The target is an EthD domain-containing protein from Actinomycetes, and the binder is a nanobody. The site spans helices, a short stretch of strand and several neighbouring loops.

Target sequence: MSGVGEVGKLVVSAKRAPGCPVEKLHAAAAPVVELPGLRRHVRSLTLPGGYRRGEPVYDVVHELWFDDEDTAWAATDTTAFRALTAGPLLDPASVAVIVTAEHVVVDGPVPAGGVKNIEYVTRRADLPREEFGRYWAQVHGPLAAHIAVIRRYVQSHTVPAAYERAEPPLWDGVAITWFDDVAAMRRSATTPEYAATRADEPNFLAPGELPFLIMTEHEVPTR

Starting nanobody: EVQLVESGGGLVQPGGSLRLSCAASGRTDNIDGMGWYRQAPGKGRELVAGIIVAVDETGYADSVKGRFTISRDNAKNTLYLQMNSLRPEDTAVYYCAFVELLRSRYYIRPRSYWGQGTLVTVSS

Computed backbone of the complex, before any changes:
């Protein structure tokens, strides 16, 4: 993991408010937020097909990149930021925000018209944080990089400073993969490379299925 | 930090009305959401109605829309649920909940405060 002073990334995750139809959330324009040091803002929404097997853990994810981790964190203490966590279409009981550092595993362009998978990771309780981060980036990441249909793969690691308190952050990070379409994503799951990736998870992740989202993303203007 | 006490439950006939109250004590200026949940025997707890504090907007489960109204009195630090046109399927223990978005260094996560519940029985 890179130290303090590297680009800091906020990952903001939320469910839609009680009684809010999915279509109402999808029709709403992304809030344009003016935040000091903000470099880039992407909003992702869960695809209609992502609801087929029940309610996903979140409906909307914002990714925001800043000059550094402290700048990213300071932005969360602003009135403008509250549009992303306290807006009328969001359930406050669902909100999760983490400051992360990105580790690029597969450096490819985001495919036009493509889909992204976001998986939420939780560290195996007996594994020290530093070892979890190294294993995820250096051992596990390269396994998934062998999955040929993945166009881009980025790990966002919750920053070490978030672990200074006894109660840990909700998520130790997110794994984001991009595919040309849903069909490509489904085909990836039938590969030996995918099976090897899943078989490796007990070496560093908490037991159980990872919460995940199947989404499309859109750039949000930063000015 | 927040303690919640529900009242106003009881036995009522179908088509009747009840008003639930939730008295809050402690610090409430940091609350981001308020709501009523219910749990019928053998079922999971479900959100019935909520308030998003920052924008003062309310939301309702489809099953109660048009029949229930959530409201609050900031001076009394009290959350209300007006329940009209009650049906037998509304029988449940009703819980008041307040949600704080807990700021810790470099992350935000929700923390929920719950009351002990008040029983509503709708029976002919």
């Amino acid at each position: 993991m890179s130290g303090v002073g590297e680009v800091g990334k906020l990952v903001v995750s939320a469910k839609r408010a009680p009684g809010c139809p999915v279509e109402k959330l999808h029709a709403a324009a992304a809030p344009v937020v003016e935040l000091p040091g903000l470099r880039r803002h992407v909003r992702s929404l869960t695809l209609p097909g992502g609801y087929r097997r029940g309610e996903p853990v979140y409906d909307v994810v914002h990714e925001l990149w800043f000059d550094d981790e402290d700048t990213a964190w300071a932005a969360t203490d602003t009135t403008a930021f509250r549009a992303l966590t306290a807006g009328p279409l969001l359930d406050p009981a669902s909100v999760a925000v983490i400051v992360t550092a990105e580790h690029v595993v597969v450096d490819g362009p985001v495919p036009a018209g493509g889909v992204k998978n976001i998986e939420y990771v939780t560290r195996r309780a007996d594994l020290p944080r530093e070892e979890f981060g190294r294993y995820w980036a250096q051992v596990h990441g390269p396994l998934a990089a062998h999955i040929a249909v993945i166009r881009r793969y980025v790990q966002s690691h919750t920053v070490p400073a978030a672990y200074e308190r006894a109660e840990p952050p909700l998520w130790d990070g997110v794994a984001i993969t991009w595919f040309d379409d849903v069909a490509a994503m489904r085909r990836s799951a039938t590969t030996p490379e995918y099976a090897a990736t899943r078989a490796d998870e007990p070496n560093f992740l908490a037991p159980g299925e990872l919460p995940f989202l199947i989404m499309t993303e859109h750039e949000v203007p930063t000015r | 930090e927040v303690q919640l006490v529900e009242s106003g439950g009881g036995l009522v006939q179908p088509g009747g009305s009840l008003r639930l109250s939730c008295a809050a004590s402690g610090r409430t200026d940091n609350i981001d959401g308020m709501g009523w949940y219910r749990q019928a025997p053998g079922k999971g707890r479900e959100l019935v109605a909520g308030i998003i504090v920052a924008v003062d907007e309310t939301g309702y489960a489809d099953s109660v829309k048009g029949r229930f109204t959530i409201s609050r009195d900031n001076a009394k630090n009290t959350l209300y649920l007006q329940m009209n046109s009650l049906r037998p399927e509304d029988t449940a223990v009703y819980y008041c909940a307040f949600v704080e978005l807990l700021r810790s260094r470099y992350y935000i996560r929700p923390r929920s405060y719950w009351g002990q519940g008040t029983l509503v029985t709708v029976s002919s």

Both chains are numbered sequentially, with no antibody numbering scheme. All structures and effects here come from computational prediction, not measurement. Each mutant is built on, and compared with, the incumbent: the best design so far. Replacements are always in the binder.

## Mutant 1: positions 106 and 107

Problem: What happens to binding with Y106G and Y107I, both in CDR3?

Solution: It is predicted to go up, so both replacements are carried forward. Tyr106 hydrogen-bonds to the target's Asp70 and rests against its Trp73 and Ala162, among others; Gly106 keeps only the backbone hydrogen bond to the target's Val99. Ile107 retains just the target's Pro169 from Tyr107's wider set of partners.

Meanwhile, framework residues Tyr37 and Leu47 gain contacts with the target's Ala17, Pro18 and Asp91. Shedding two bulky rings may let the nanobody settle differently.

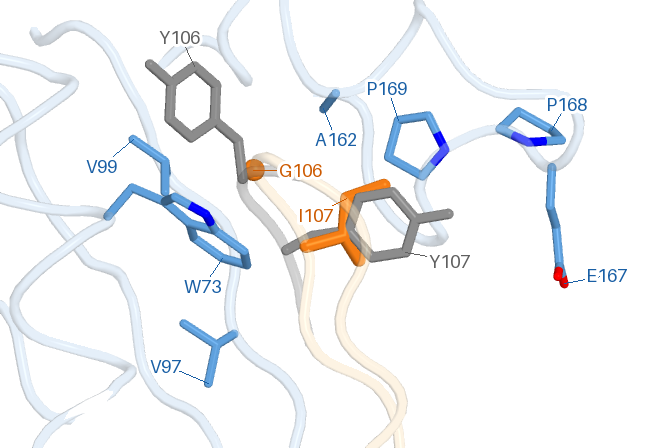
Y106G and Y107I near the target's Trp73, Val99 and Pro169, with old side chains gray, new ones orange and target residues blue. These views use one predicted model apiece and draw its polar contacts as dashes; the description keeps to bonds found in a majority of the models.

## Mutant 2: positions 105 and 108

Problem: Do the CDR3 replacements R105V and I108E weaken the interaction?

Solution: Yes, severely, in the prediction, which finds no reliable binding arrangement. In the incumbent, Arg105 forms a salt bridge with the target's Asp70, and Ile108 nestles against its Trp73, Thr76 and Val97. Valine cannot make that bridge, and glutamate brings charge to a largely nonpolar patch. Either could be responsible.

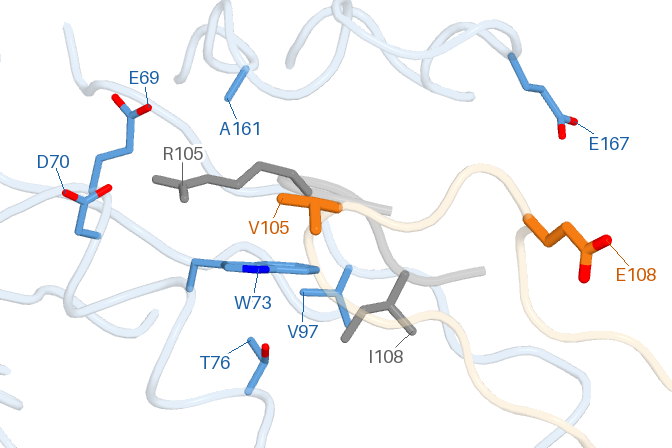
I108E and R105V, overlaid on the earlier pose, near the target's Asp70, Trp73 and Val97.

## Mutant 3: positions 106 and 110

Problem: Is G106A with P110Y, both in CDR3, favourable or unfavourable for binding?

Solution: Strongly unfavourable, by prediction, with no convincing complex. Gly106 bonds through its backbone to the target's Val99, and Pro110 sits against the target's Ala93 and Val95. Tyrosine may crowd that spot or relax a bend held by proline, though alanine's share is unknown.

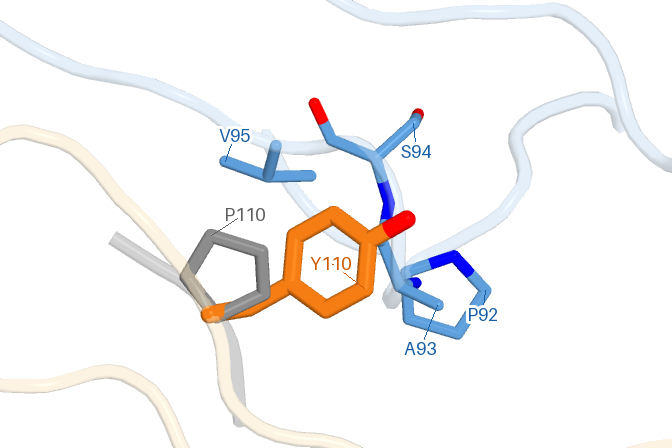
P110Y, overlaid on the earlier pose, beside the target's Ala93 and Val95.

## Mutant 4: positions 33 and 101

Problem: Should G33F in CDR1 and L101F in CDR3 go into the next round?

Solution: Yes; they are predicted to boost binding greatly, and this mutant becomes the incumbent. Gly33 has no consistent partner, whereas Phe33 meets the target's Pro92. Leu101 reaches only the target's Val95, while Phe101 adds Thr85, Ala86 and Pro92.

Both rings cover mostly nonpolar surface, which plausibly outweighs Tyr37 losing its hydrogen bond to the target's Asp91. The credit belongs to the pair.

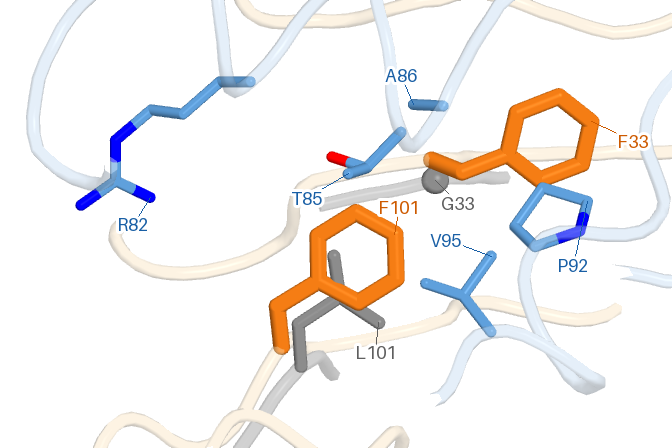
L101F and G33F with the target's Thr85, Ala86, Pro92 and Val95.

## Mutant 5: positions 54 and 101

Problem: Is weaker binding predicted for A54S in CDR2 with F101Y in CDR3?

Solution: Yes, weaker binding is predicted. Tyr101 gains a hydrogen bond to the backbone of the target's Pro92 but loses Thr85 and Ala86. Ala54 leans on the target's Arg82, while Ser54 only grazes it, and the binder's Asp32 loses its salt bridge to that arginine. The added polarity apparently fails to repay these losses.

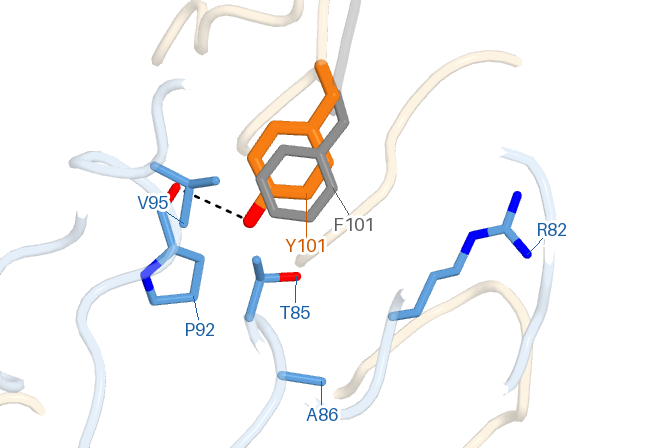
F101Y among the target's Thr85, Ala86, Pro92 and Val95.

## Mutant 6: positions 101 and 104

Problem: What happens to binding with F101I and S104I in CDR3?

Solution: It is expected to drop sharply. Ile104 makes firmer contact than serine with the target's Arg165, but Ile101 gives up the ring's packing and merely brushes the target's Thr85. The binder's Arg103 and Gly106 also lose their hydrogen bonds to the target, suggesting that the loop shifts.

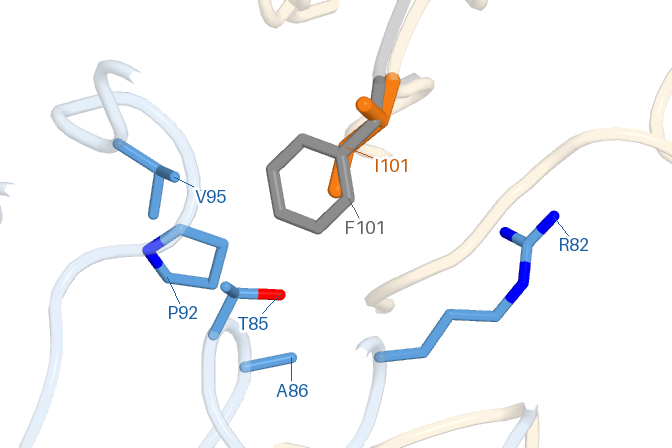
F101I near the target's Thr85, Pro92 and Val95.

## Mutant 7: positions 99 and 101

Problem: Do V99M and F101W in CDR3 weaken the interaction?

Solution: Yes, the modelled interaction is much weaker. The binder's Met99 touches the target's Pro92 and Ala93, as valine does. Trp101 trades the target's Ala86 for Arg82 and adds a hydrogen bond to the Pro92 backbone. The binder's Arg105 loses a salt bridge to the target's Glu69, but the contacts hardly explain so large a drop.

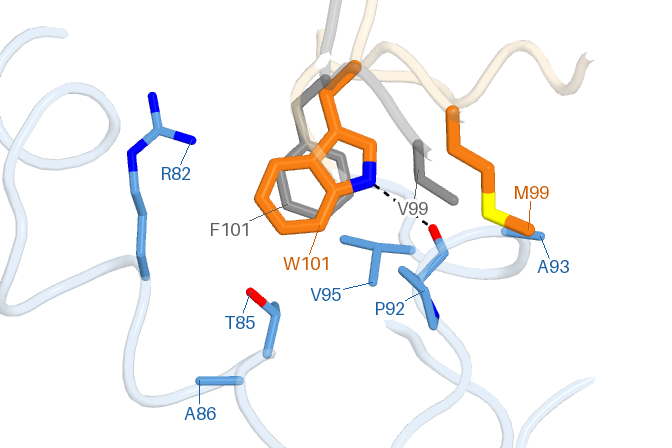
F101W and V99M near the target's Arg82, Pro92 and Ala93.

## Mutant 8: positions 101 and 104

Problem: Is the CDR3 pair F101R and S104K favourable or unfavourable?

Solution: Unfavourable, according to the prediction. Lys104 gains a salt bridge with the target's Glu167, and Arg101 hydrogen-bonds to the backbone of its Thr76. However, Arg101 leaves the patch that phenylalanine covers and lies close to the target's Arg82. Lost packing and like-charge repulsion probably exceed the gains.

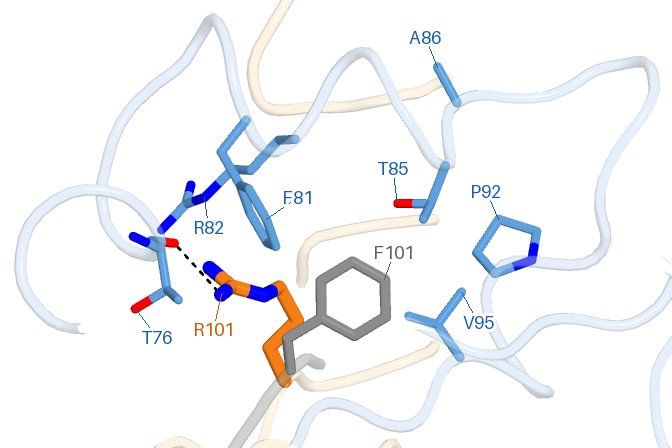
F101R near the target's Thr76, Arg82 and Pro92.

## Mutant 9: positions 105 and 106

Problem: Should R105Y and G106D in CDR3 go into the next round?

Solution: No; they are predicted to undermine binding badly, leaving no dependable pose. Tyrosine cannot reproduce Arg105's salt bridges to the target's Glu69 and Asp70. Replacing Gly106 with aspartate also brings negative charge to an acidic neighbourhood, which may compound the loss.

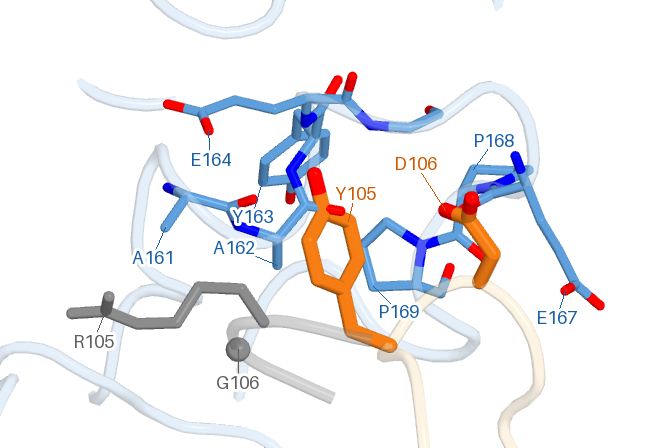
R105Y and G106D, overlaid on the earlier pose, near the target's Ala162, Glu164 and Glu167.

## Mutant 10: positions 54 and 112

Problem: Is weaker binding expected from A54G in CDR2 with S112K in CDR3?

Solution: Yes, much weaker binding is expected. Lys112 reaches the target's Ala93, which serine only skims, but Gly54 lets go of the target's Arg82. The binder's Ile52 and Val55 lose contact with the target's Gly87 and Ala83, respectively. CDR2 may be loosening, although gains elsewhere leave the size of the drop unexplained.

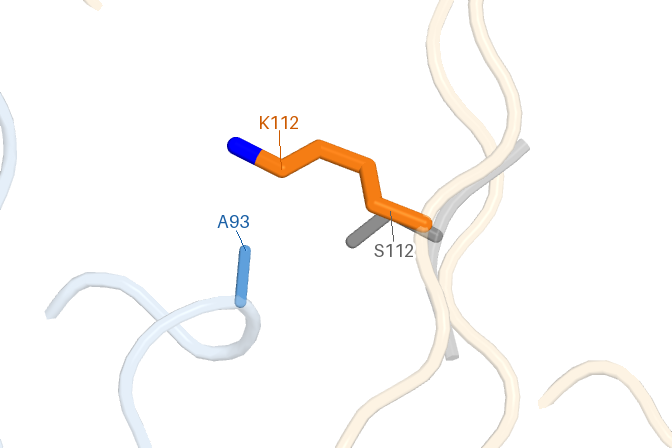
S112K beside the target's Ala93.

## Mutant 11: positions 108 and 109

Problem: What happens to binding with I108F and R109N in CDR3?

Solution: It is predicted to fall steeply, and no trustworthy pose emerges. Ile108 combines side-chain packing with a backbone hydrogen bond to the target's Val97, an arrangement a bulkier ring may disturb. Asparagine also lacks the charge for Arg109's salt bridge with the target's Glu167.

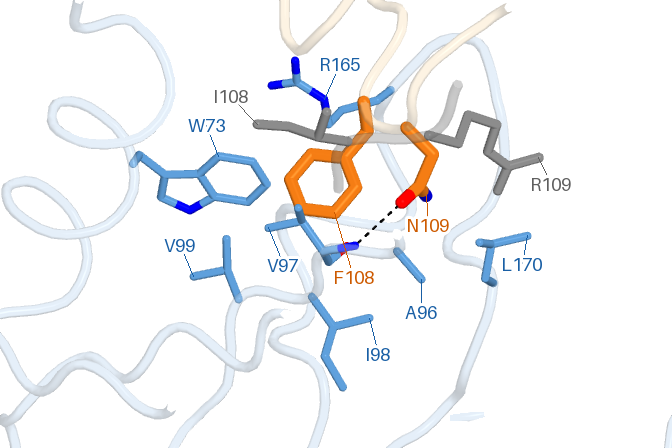
I108F and R109N near the target's Trp73, Val97 and Leu170.

## Mutant 12: positions 105 and 110

Problem: Do R105K and P110W in CDR3 weaken the interaction?

Solution: Yes, greatly, by prediction; the binder's placement becomes uncertain. Lysine preserves the charge that Arg105 offers the target's Glu69 and Asp70, so suspicion falls more on tryptophan replacing the compact Pro110 against the target's Ala93 and Val95. That echoes mutant 3, though neither isolates position 110.

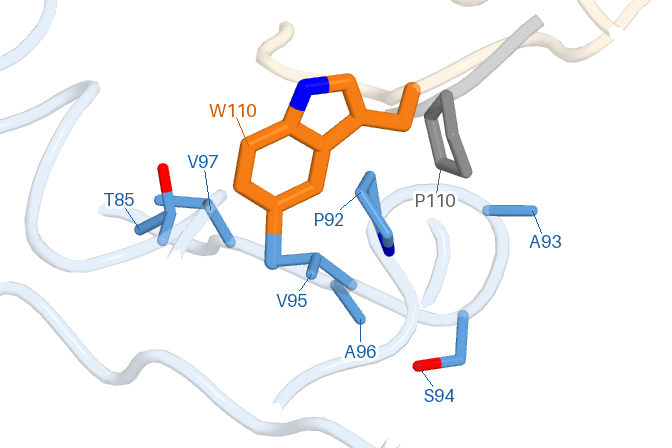
P110W near the target's Ala93, Ser94 and Val95.

## Mutant 13: positions 99 and 106

Problem: Is V99I with G106S, both in CDR3, favourable or unfavourable?

Solution: Neither; it looks neutral in the prediction, and the incumbent stays. The binder's Ile99 keeps valine's contacts with the target's Pro92 and Ala93. Ser106 preserves the backbone hydrogen bond to the target's Val99 and adds packing there and at Ala162, while the binder's Arg105 loses its bridge to the target's Glu69. Position 106 apparently need not be glycine.

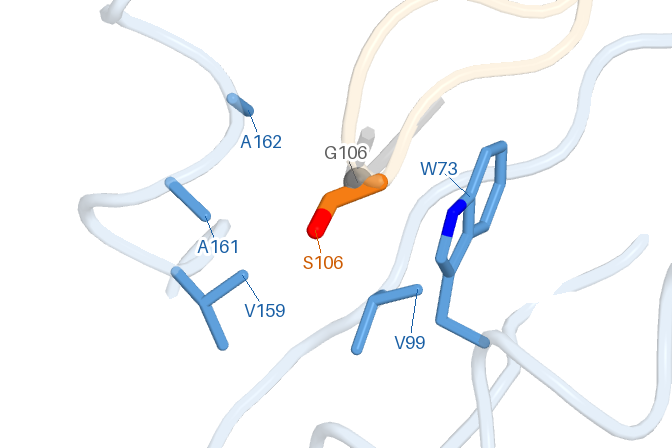
G106S near the target's Val99 and Ala162.

## Mutant 14: positions 103 and 108

Problem: Should R103G and I108F in CDR3 go into the next round?

Solution: No; predicted binding suffers heavily, with no credible complex. Glycine removes the Arg103 side chain, which lies along the target's Trp73 and Asp77 and hydrogen-bonds to its Thr76. Phenylalanine may again fit poorly in Ile108's place by the target's Val97, but the two effects cannot be separated.

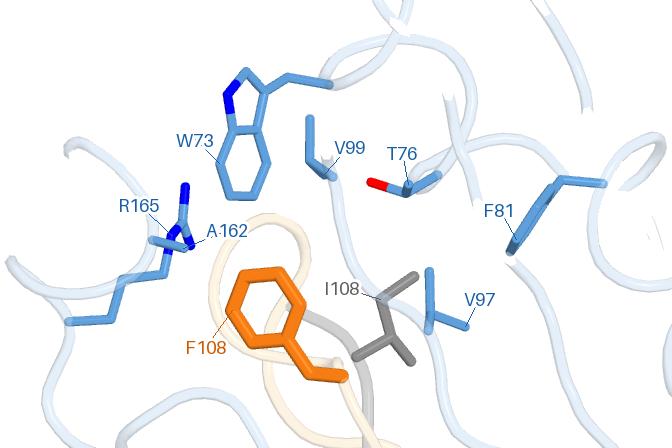
I108F among the target's Trp73, Thr76 and Val97.

## Mutant 15: positions 101 and 104

Problem: Is weaker binding predicted for F101V and S104E in CDR3?

Solution: Yes, far weaker binding is predicted, and the pose is unresolved. Valine is probably too short to span the target's Thr85, Ala86, Pro92 and Val95 as Phe101 does. Glutamate, replacing the lightly engaged Ser104, might also be repelled by the target's Glu167.

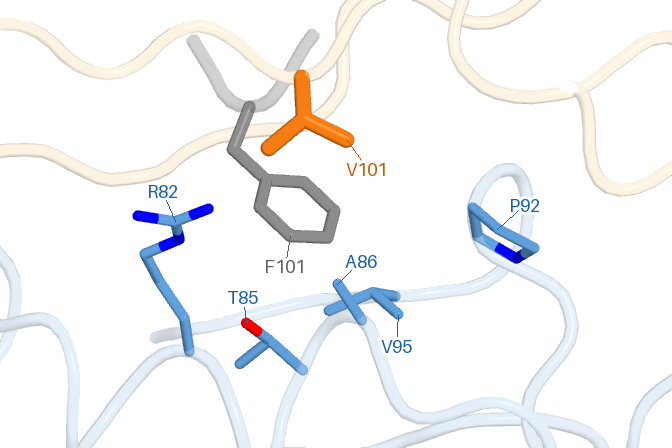
F101V near the target's Thr85, Ala86, Pro92 and Val95.

## What this target wants

The best design is mutant 4, carrying G33F, L101F, Y106G and Y107I. It is predicted to bind far better than the starting nanobody, with a confidently modelled interface.

Final nanobody: EVQLVESGGGLVQPGGSLRLSCAASGRTDNIDFMGWYRQAPGKGRELVAGIIVAVDETGYADSVKGRFTISRDNAKNTLYLQMNSLRPEDTAVYYCAFVEFLRSRGIIRPRSYWGQGTLVTVSS

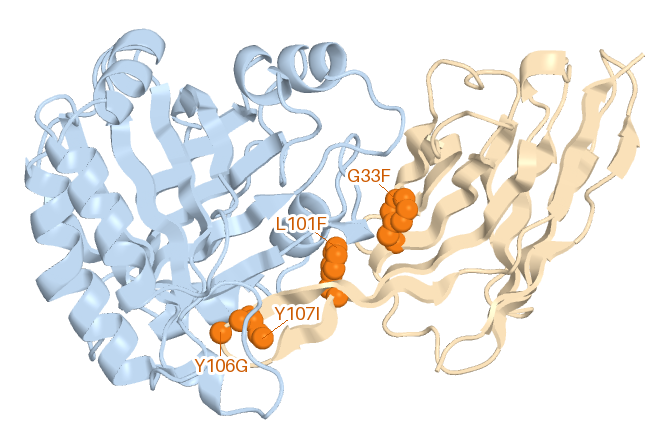
The final complex, with the target pale blue, the binder pale orange and side chains that differ from the start as orange spheres.

The predictions favour nonpolar cover around the target's Pro92, supplied by the binder's Phe33 and Phe101, with valine or isoleucine at binder position 99. They also favour Gly106 (or serine) and Ile107 over the original tyrosine pair, with binder residues 106 and 108 bonding through their backbones to the target's strand.

The binder's Ile108 and Pro110 provide compact packing, and its Ala54 and Asp32 engage the target's Arg82. Arginines at binder positions 103, 105 and 109 serve the target's Thr76, Glu69/Asp70 and Glu167, respectively.

On the binder, the predictions argue against aromatic bulk at 108 or 110, acids at 104, 106 or 108, giving up those arginines, and replacing Ala54 or Phe101. Every replacement came with a partner, so these preferences for individual positions remain inferences.